Interviewer: The target is a Cupin_2 domain-containing protein from Hyphomicrobiales: MPQFGRDDPSYDIADLRDYDLPPEAPALAQGLFRFNGINLRHCVIENGATDWLRHVDSDALFQVLDGELLVDLRLPDDAGIRNIVVKAGQVISIHAGVEHRTYSHGRAVLLVMDALAA

The starting nanobody, numbered sequentially along its chain, is: QVQLVETGGGSVQAGDSLTLSCAASERISRINTLGWYRQVPGKEREPVAALNQGIRRTNYADSVEGRFTISRDNAKNTMYLRMSSLKPEDTAVYYCAAELTFISGPPKTYWGQGTQVTVSS

Backbone model:
Amino acid sequence: MPQFGRDDPSYDIADLRDYDLPPEAPALAQGLFRFNGINLRHCVIENGATDWLRHVDSDALFQVLDGELLVDLRLPDDAGIRNIVVKAGQVISIHAGVEHRTYSHGRAVLLVMDALAA
Amino acid sequence: QVQLVETGGGSVQAGDSLTLSCAASERISRINTLGWYRQVPGKEREPVAALNQGIRRTNYADSVEGRFTISRDNAKNTMYLRMSSLKPEDTAVYYCAAELTFISGPPKTYWGQGTQVTVSS
Repeated sequence: MPQFGRDDPSYDIADLRDYDLPPEAPALAQGLFRFNGINLRHCVIENGATDWLRHVDSDALFQVLDGELLVDLRLPDDAGIRNIVVKAGQVISIHAGVEHRTYSHGRAVLLVMDALAA
Repeated sequence: QVQLVETGGGSVQAGDSLTLSCAASERISRINTLGWYRQVPGKEREPVAALNQGIRRTNYADSVEGRFTISRDNAKNTMYLRMSSLKPEDTAVYYCAAELTFISGPPKTYWGQGTQVTVSS
């Protein structure tokens, strides 16, 4: 699908507090913009979880703006599952190849970044 | 998963206005990018207008800037393309598109069936 370029040659701006994405679809996110090969997304999760995911060629970064994000990592070599709580104000970077899933108990507001192809 | 149905196409004369509508089966407030594309036979589908709801930004192809306007009505679950000052070069099949973005993985685009717009000299 053909893509549009930037509307203003000087800058892009988004106000995440004015974001109107309904939380009943926990796998959905709002794509904001792509910069330097990085996709930036805004997501609100409410009482939901992703499936287990693995990104071969991209790290995945989650910045928690509000609430808490729960992250399970499937450790290599059958070392088990690591459970991590990422609180508002924290950022987690999940390295390429690491199998992970994210979920929340209640509402969590996130910025999500990766270098997956558009 | 998302069904889109375009209406409002037809034959008009140069200088006329026409408004296309696109009804969606999903709440359009859940859709990251709403768009209109067009295709002339033998050519690739080209972008016409898009509305990115996260950054509240509209984009237009240079050829339609100032003449076309994309808009939406969340209550009617419908997006629109208002086309004014139509030219014969605007003759094409017009498609609406909806791009869903996910927390992880690639985005997914859904297309309507298209509606013909014909502009005579």

Designer: Every structure and binding outcome here is a prediction from modeling the interface, not a measurement.

Interviewer: The first step is R30Y, in CDR1. What does the arginine touch, and how does tyrosine compare?

Designer: The binder's Arg30 lies against the target's Pro22 and Leu28. The mutation is expected to enhance affinity, so this design becomes the parent for what follows. Tyrosine keeps the same partners, and its ring probably suits these nonpolar residues better than a charged side chain does.

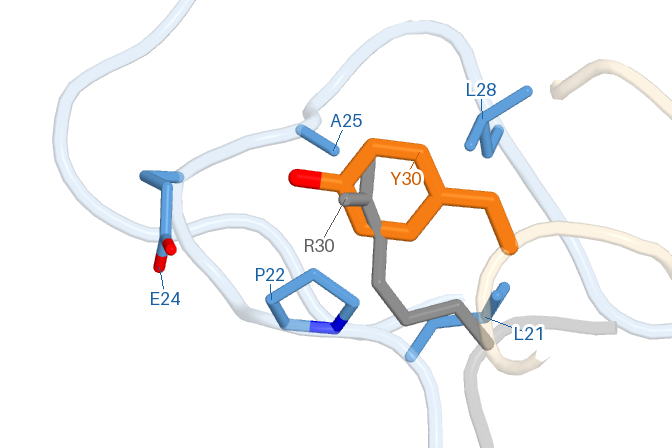
R30Y near target Pro22 and Leu28, with the old side chain gray, the new one orange and target residues blue. Dashes in these pictures mark polar contacts in a single prediction; the discussion ignores those that don't recur across predictions.

Interviewer: What about A97V+I103E+G105S, all in CDR3?

Designer: Ala97 grazes the target's Met1. Ile103 nestles among target Pro26, Ala27, Cys43, Ile45 and Thr50, and the backbones of Ile103 and Gly105 hydrogen-bond to target Arg41. The combination is computed to be unfavorable, and the parent stays. No reliable pose emerges. Burying glutamate in a mostly nonpolar pocket is a plausible cause, though it isn't tested alone.

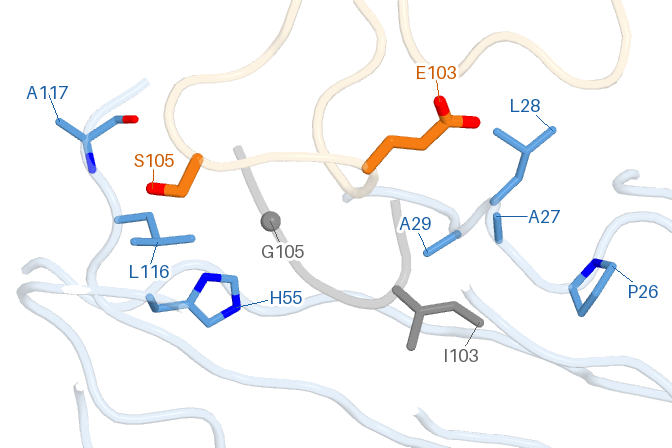
I103E and G105S, overlaid on the parent's pose, near target Ala27, Ala29 and Leu116.

Interviewer: And R27Y+R57H+S104V?

Designer: The binder's Arg27 only brushes target Glu24, Arg57 meets target Asp7 and forms a salt bridge with Asp12, and Ser104 hydrogen-bonds to target His55 and His100. This step is expected to reduce affinity sharply and is dropped. The binder can't be placed with confidence. Losing both a positive charge near the aspartates and a hydroxyl near the histidines may contribute.

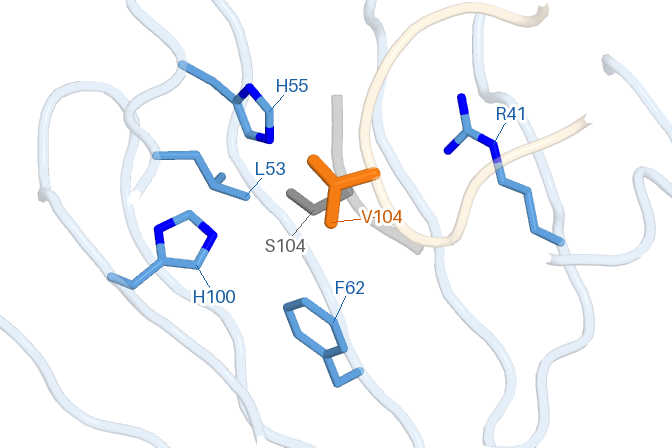
S104V beside target His55, Phe62 and His100.

Interviewer: What happens with R56V, in CDR2?

Designer: Arg56 forms salt bridges with the target's Asp18 and Asp20. Replacing it is computed to be unfavorable, so arginine stays. Valine makes no lasting contact with the target, and a new hydrogen bond from the binder's Ser29 to Asp20 apparently doesn't compensate. This acidic patch seems to prefer a long, positive side chain.

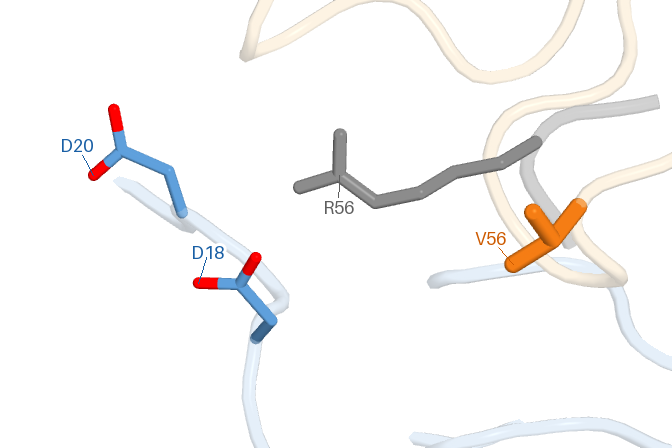
R56V with target Asp18 and Asp20.

Interviewer: How does S104T fare?

Designer: The binder's Ser104 has those hydrogen bonds to target His55 and His100. Predicted affinity is essentially unchanged, and the parent is retained. Threonine keeps the His55 bond and reaches target Leu53, but the His100 bond goes, as do contacts from binder Phe102 to target Ala27 and from Ile103 to Thr50. The gains and losses may simply cancel.

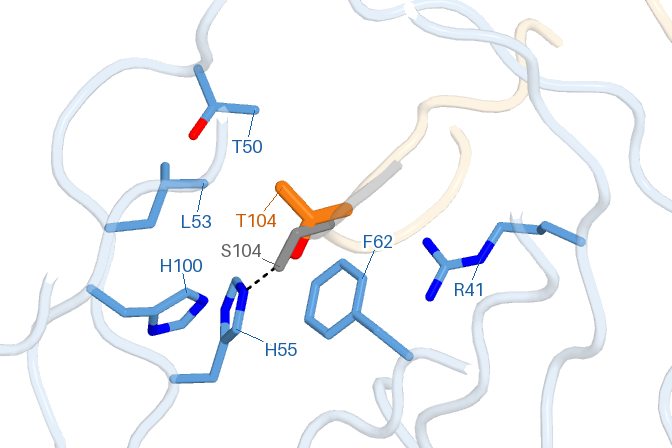
S104T among target Leu53, His55 and His100.

Interviewer: Next is Y30M+T109D.

Designer: Tyr30 rests on target Pro22 and Leu28, while Thr109 in CDR3 hardly reaches the target's Met1. Together the mutations are expected to enhance affinity, and both are carried forward. Methionine covers the same nonpolar patch. Asp109 lies against Met1 and hydrogen-bonds to its backbone, and the binder's framework Tyr37 gains a bond to the backbone of target Pro2. A better hold on the target's N-terminus may explain the result, but the two effects can't be separated.

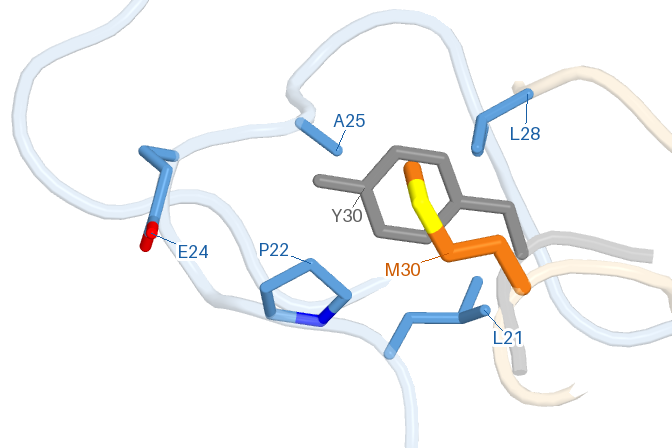
Y30M beside target Pro22 and Leu28.

Interviewer: What does T33N+I103L+P107L do?

Designer: Thr33 in CDR1 touches target Met1, and Pro107 skims target Arg34 and Asn39. Ile103 sits against target Ala27, Cys43, Ile45 and Phe62, with backbone bonds to Ala27 and Arg41. The set is computed to be strongly unfavorable and is discarded. It yields no trustworthy pose. Leucine is still nonpolar but branches differently, and removing proline could loosen the loop, though any of the mutations might be responsible.

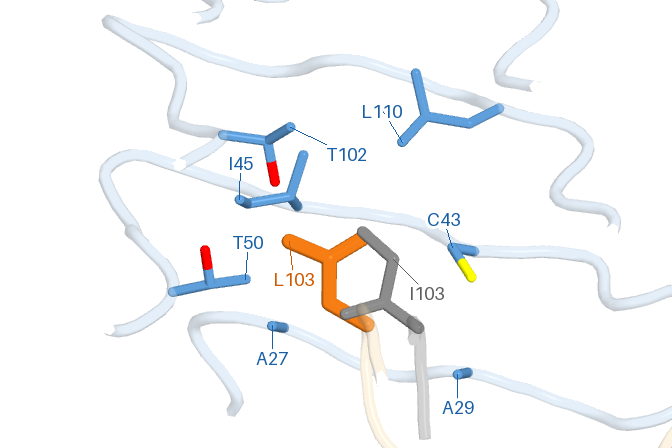
I103L near target Ala27, Cys43 and Ile45.

Interviewer: And N32R+G54L?

Designer: The binder's Asn32 contacts target Gln30 and hydrogen-bonds to the backbone of Gly31. Gly54 in CDR2 lightly touches target Asp18, Gln30, Gly31 and Leu32. A large drop in affinity is expected, so the parent stands. The model finds no convincing arrangement for the complex. Both replacements add bulk beside the same target segment, which may crowd it.

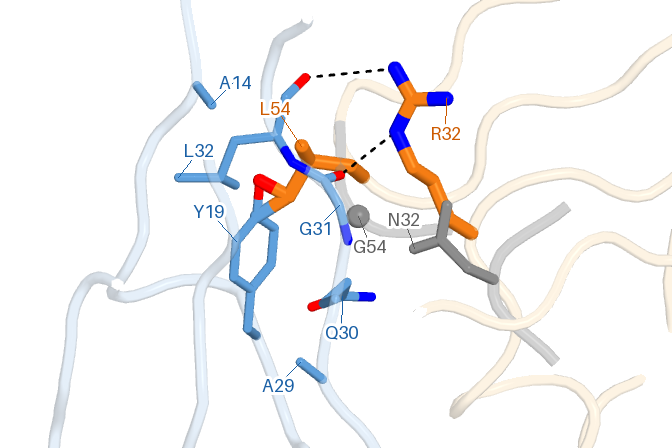
N32R and G54L around target Gln30, Gly31 and Leu32.

Interviewer: Now R57Q+I103E+G105M.

Designer: In this parent, Arg57 forms a salt bridge with target Asp7, Ile103 occupies its nonpolar pocket, and the Gly105 backbone bonds to target Asp114. This combination is computed to be highly unfavorable and is set aside. With no dependable pose, there are no new contacts to read. As in the earlier I103E step, a charge is aimed at the pocket and the nearby glycine gains a side chain, so either remains suspect, along with the removal of Arg57.

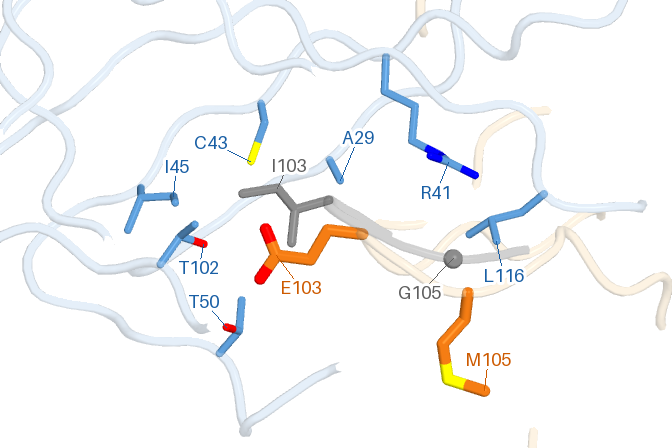
I103E and G105M near target Arg41, Cys43, Ile45 and Leu116.

Interviewer: What about M30Y+R56K+T101V?

Designer: Met30 covers target Pro22 and Leu28, and Arg56 pairs with target Asp18 and Asp20. Thr101 in CDR3 lies against target Ala29 and Arg41, with a backbone-to-backbone bond to Ala29. The step is expected to enhance affinity and gives the new parent.

Tyr30 now reaches target Ala25 as well. Lys56 keeps the Asp20 salt bridge and still touches Asp18. Val101, shaped like threonine but without the hydroxyl, preserves the backbone bond and adds contact with target Gly31. Closer nonpolar contact with the charge retained may be the benefit, although no single mutation can take the credit.

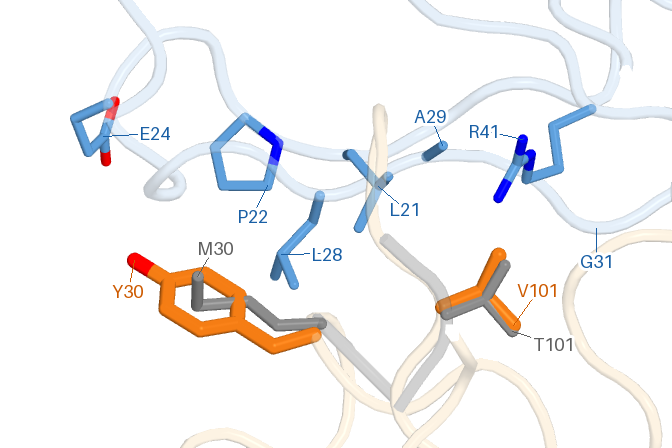
T101V and M30Y near target Pro22, Leu28, Ala29 and Gly31.

Interviewer: How does S29T+T33A+A97L compare?

Designer: The binder's Ser29 grazes target Leu21, while Thr33 and Ala97 both touch target Met1. These mutations are computed to be unfavorable and aren't kept. Thr29 remains peripheral, Ala33 largely lets go of Met1, and Leu97 still touches it. In the framework, Trp111 loses contact with Met1 and Pro2, and Tyr37 no longer rests against Pro2. The larger leucine and smaller alanine may together distort the cradle for the target's N-terminus.

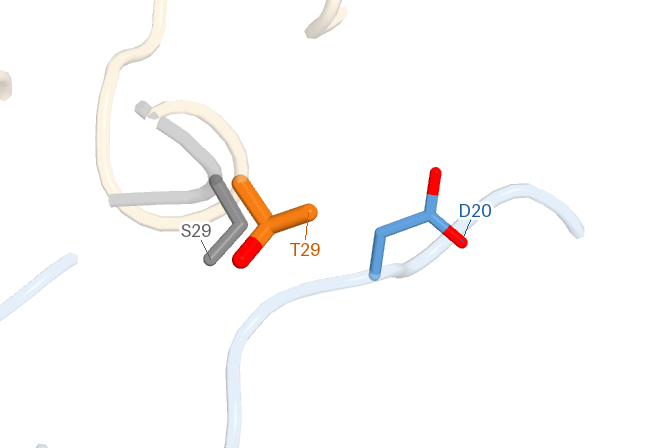
S29T beside target Asp20.

Interviewer: And R57G+N59T+V101I?

Designer: In CDR2, Arg57 forms a salt bridge with target Asp7, and Asn59 hydrogen-bonds to Asp7 while touching Phe4. Val101 meets target Ala29, Gly31 and Arg41. The step is expected to reduce affinity greatly, so the parent is unchanged. Ile101 keeps valine's contacts, but Gly57 disengages and Thr59 retains only Phe4. Leaving Asp7 without these partners is the likeliest cost, and the binder's nearby Ile55 also slips off target Leu32.

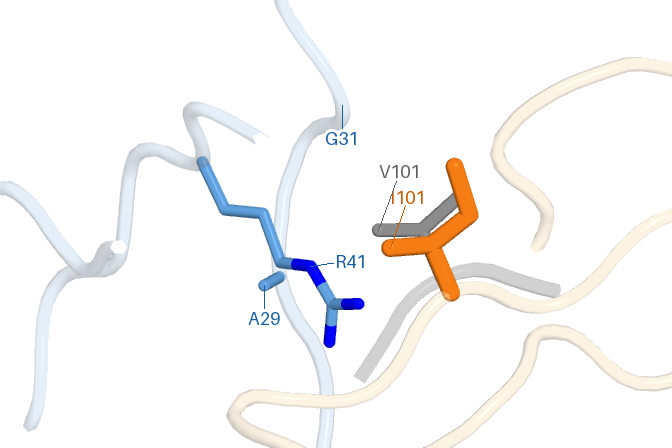
V101I with target Ala29, Gly31 and Arg41.

Interviewer: What comes of Y30G+I55S+S104Y?

Designer: The binder's Tyr30 covers target Pro22, Ala25 and Leu28. Its Ile55 contacts target Ala14 and Leu32, and Ser104 bonds to target His55. The result is computed to be very unfavorable, and the parent stays. No credible pose is found. The step strips away nonpolar side chains and puts a large ring where a small hydroxyl fitted, and any of this could matter.

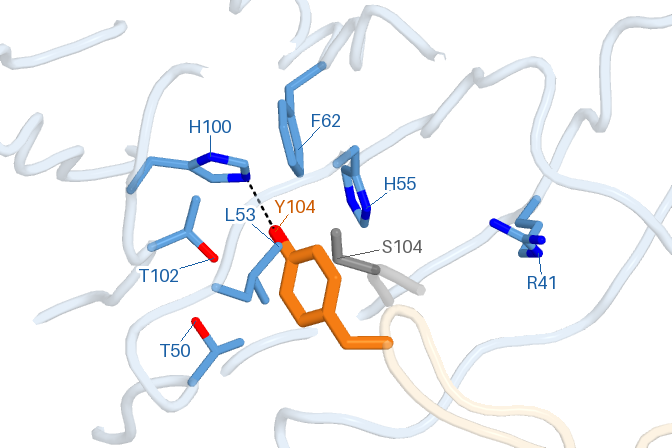
S104Y among target His55, Phe62 and His100.

Interviewer: Next is S29V+Q53N+S104T.

Designer: Ser29 only brushes target Leu21, Gln53 in CDR2 has no persistent partner, and Ser104 bonds to target His55. This set is computed to be favorable, and it becomes the parent. Val29 settles against target Pro22. Asn53 hydrogen-bonds to target Asp20 and, through its backbone, to Gln30. Thr104 keeps the His55 bond while touching target Ala60 and Phe62. Since S104T alone makes little difference in an earlier parent, the gain may come from engaging positions 29 and 53, or from the combination.

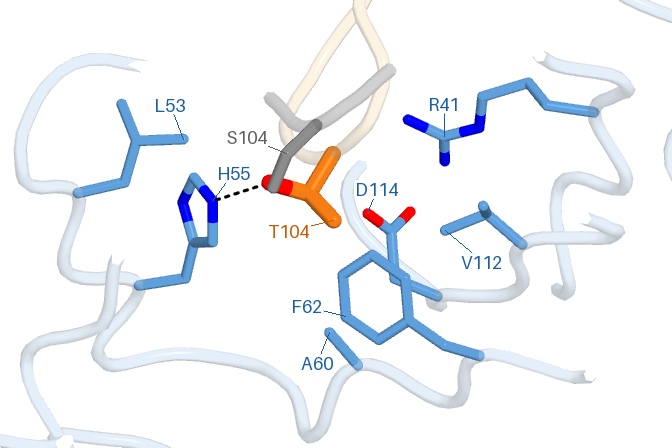
S104T beside target His55, Ala60 and Phe62.

Interviewer: What does F102H do in CDR3?

Designer: The binder's Phe102 rests against target Leu28, and its backbone bonds to Arg41. This mutation is expected to reduce affinity substantially, so phenylalanine stays. Histidine keeps the backbone bond but loses Leu28, suggesting that a smaller, more polar ring serves this spot poorly. Farther away, the binder's Asn53 and Lys56 lose their bonds to target Asp20, so the binder may shift more broadly.

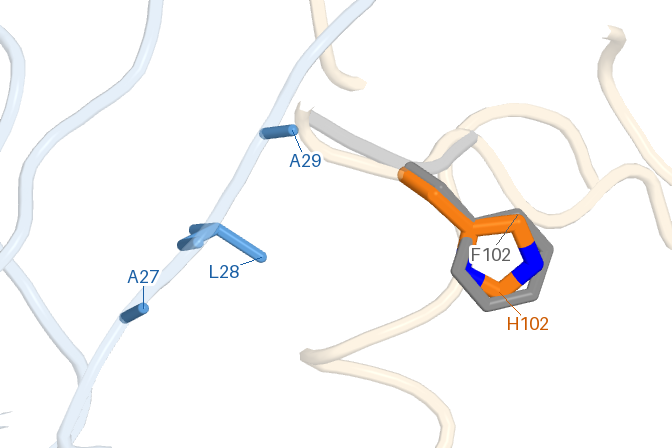
F102H near target Ala27, Leu28 and Ala29.

Interviewer: And I55S by itself?

Designer: The binder's Ile55 leans on target Leu32. Serine there is computed to be strongly unfavorable and isn't adopted. It makes only glancing contact with target Gly31 and Leu32, probably being too short and polar to cover the leucine. This suggests I55S could account for much of the earlier Y30G+I55S+S104Y result.

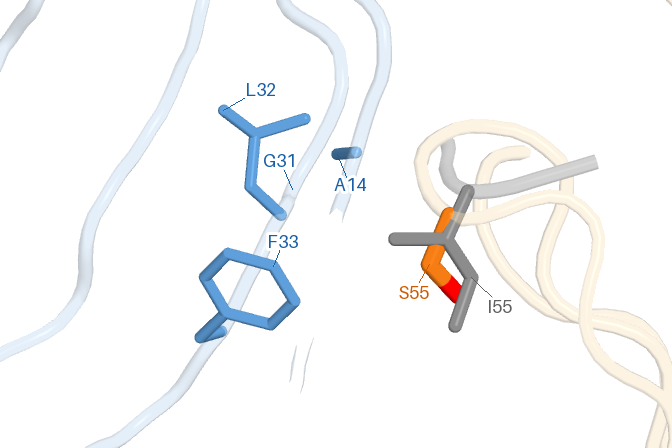
I55S near target Gly31, Leu32 and Phe33.

Interviewer: How about G54F+K56R+V101E?

Designer: Gly54 skims target Gln30, Gly31 and Leu32. Lys56 bonds to the backbone of target Asp18 and pairs with Asp20, and Val101 has its backbone bond to target Ala29. The step is expected to reduce affinity markedly, and the parent holds.

New contacts do form: Phe54 meets target Tyr19, Gln30 and Leu32, while Glu101 gains a salt bridge to target Arg34 and a hydrogen bond to Asn39. But the Ala29 backbone bond disappears, Arg56 scarcely reaches Asp18, and Ile55 leaves Leu32. Arginine at 56 pairs well in earlier parents, so displacement by the bulky Phe54 or the charged Glu101 seems the likelier cause.

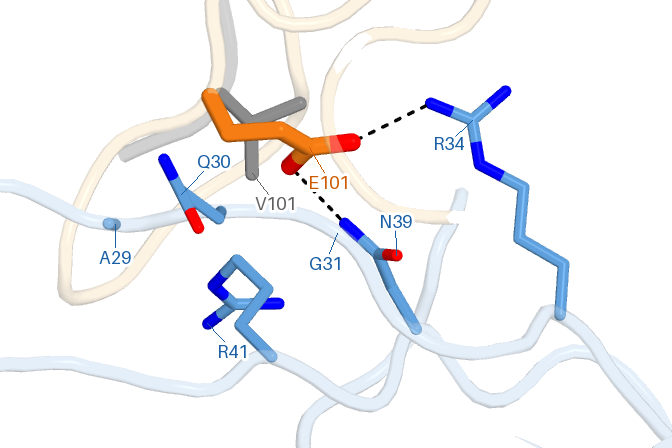
V101E among target Ala29, Arg34, Asn39 and Arg41.

Interviewer: Which design is best overall?

Designer: It carries S29V+R30Y+Q53N+R56K+T101V+S104T+T109D. Its predicted affinity is far better than the starting design's, though the modeled interface is only moderately confident. Its sequence is: QVQLVETGGGSVQAGDSLTLSCAASERIVYINTLGWYRQVPGKEREPVAALNNGIKRTNYADSVEGRFTISRDNAKNTMYLRMSSLKPEDTAVYYCAAELVFITGPPKDYWGQGTQVTVSS

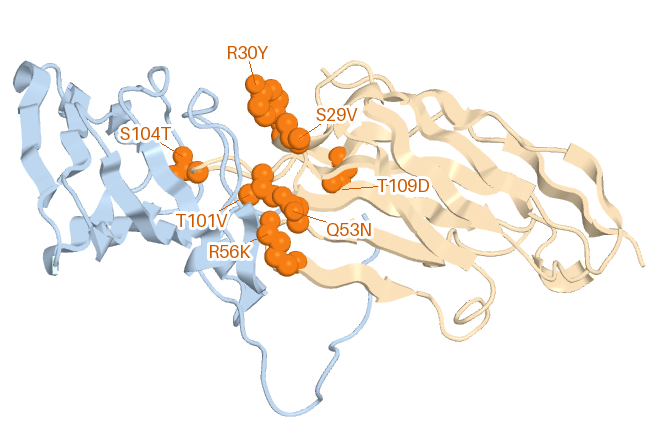
The final complex, with the target pale blue, the binder pale orange and side chains that differ from the start as orange spheres.

Interviewer: So what does this target want from a binder?

Designer: The predictions favor a CDR3 that makes backbone bonds to target Ala27, Ala29 and Arg41. Along it, they favor valine at 101, phenylalanine at 102 against target Leu28, isoleucine at 103 in the Cys43 and Ile45 pocket, and serine or threonine at 104 for His55.

Elsewhere on the binder, they favor tyrosine or methionine at 30 over target Pro22 and Leu28, isoleucine at 55 against Leu32, lysine or arginine at 56 for Asp18 and Asp20, and Arg57 with Asn59 for Asp7. The binder's Tyr37, Asp109 and Trp111 cradle the target's N-terminus, while Val29 and Asn53 add contacts at the edge.

The clearest things to avoid are polar replacements at 55 or 102 and a short, uncharged residue at 56. Glutamate at 101 or 103, replacing the glycines at 54 or 105, and removing Arg57 also look risky, though that evidence comes only from combined mutations.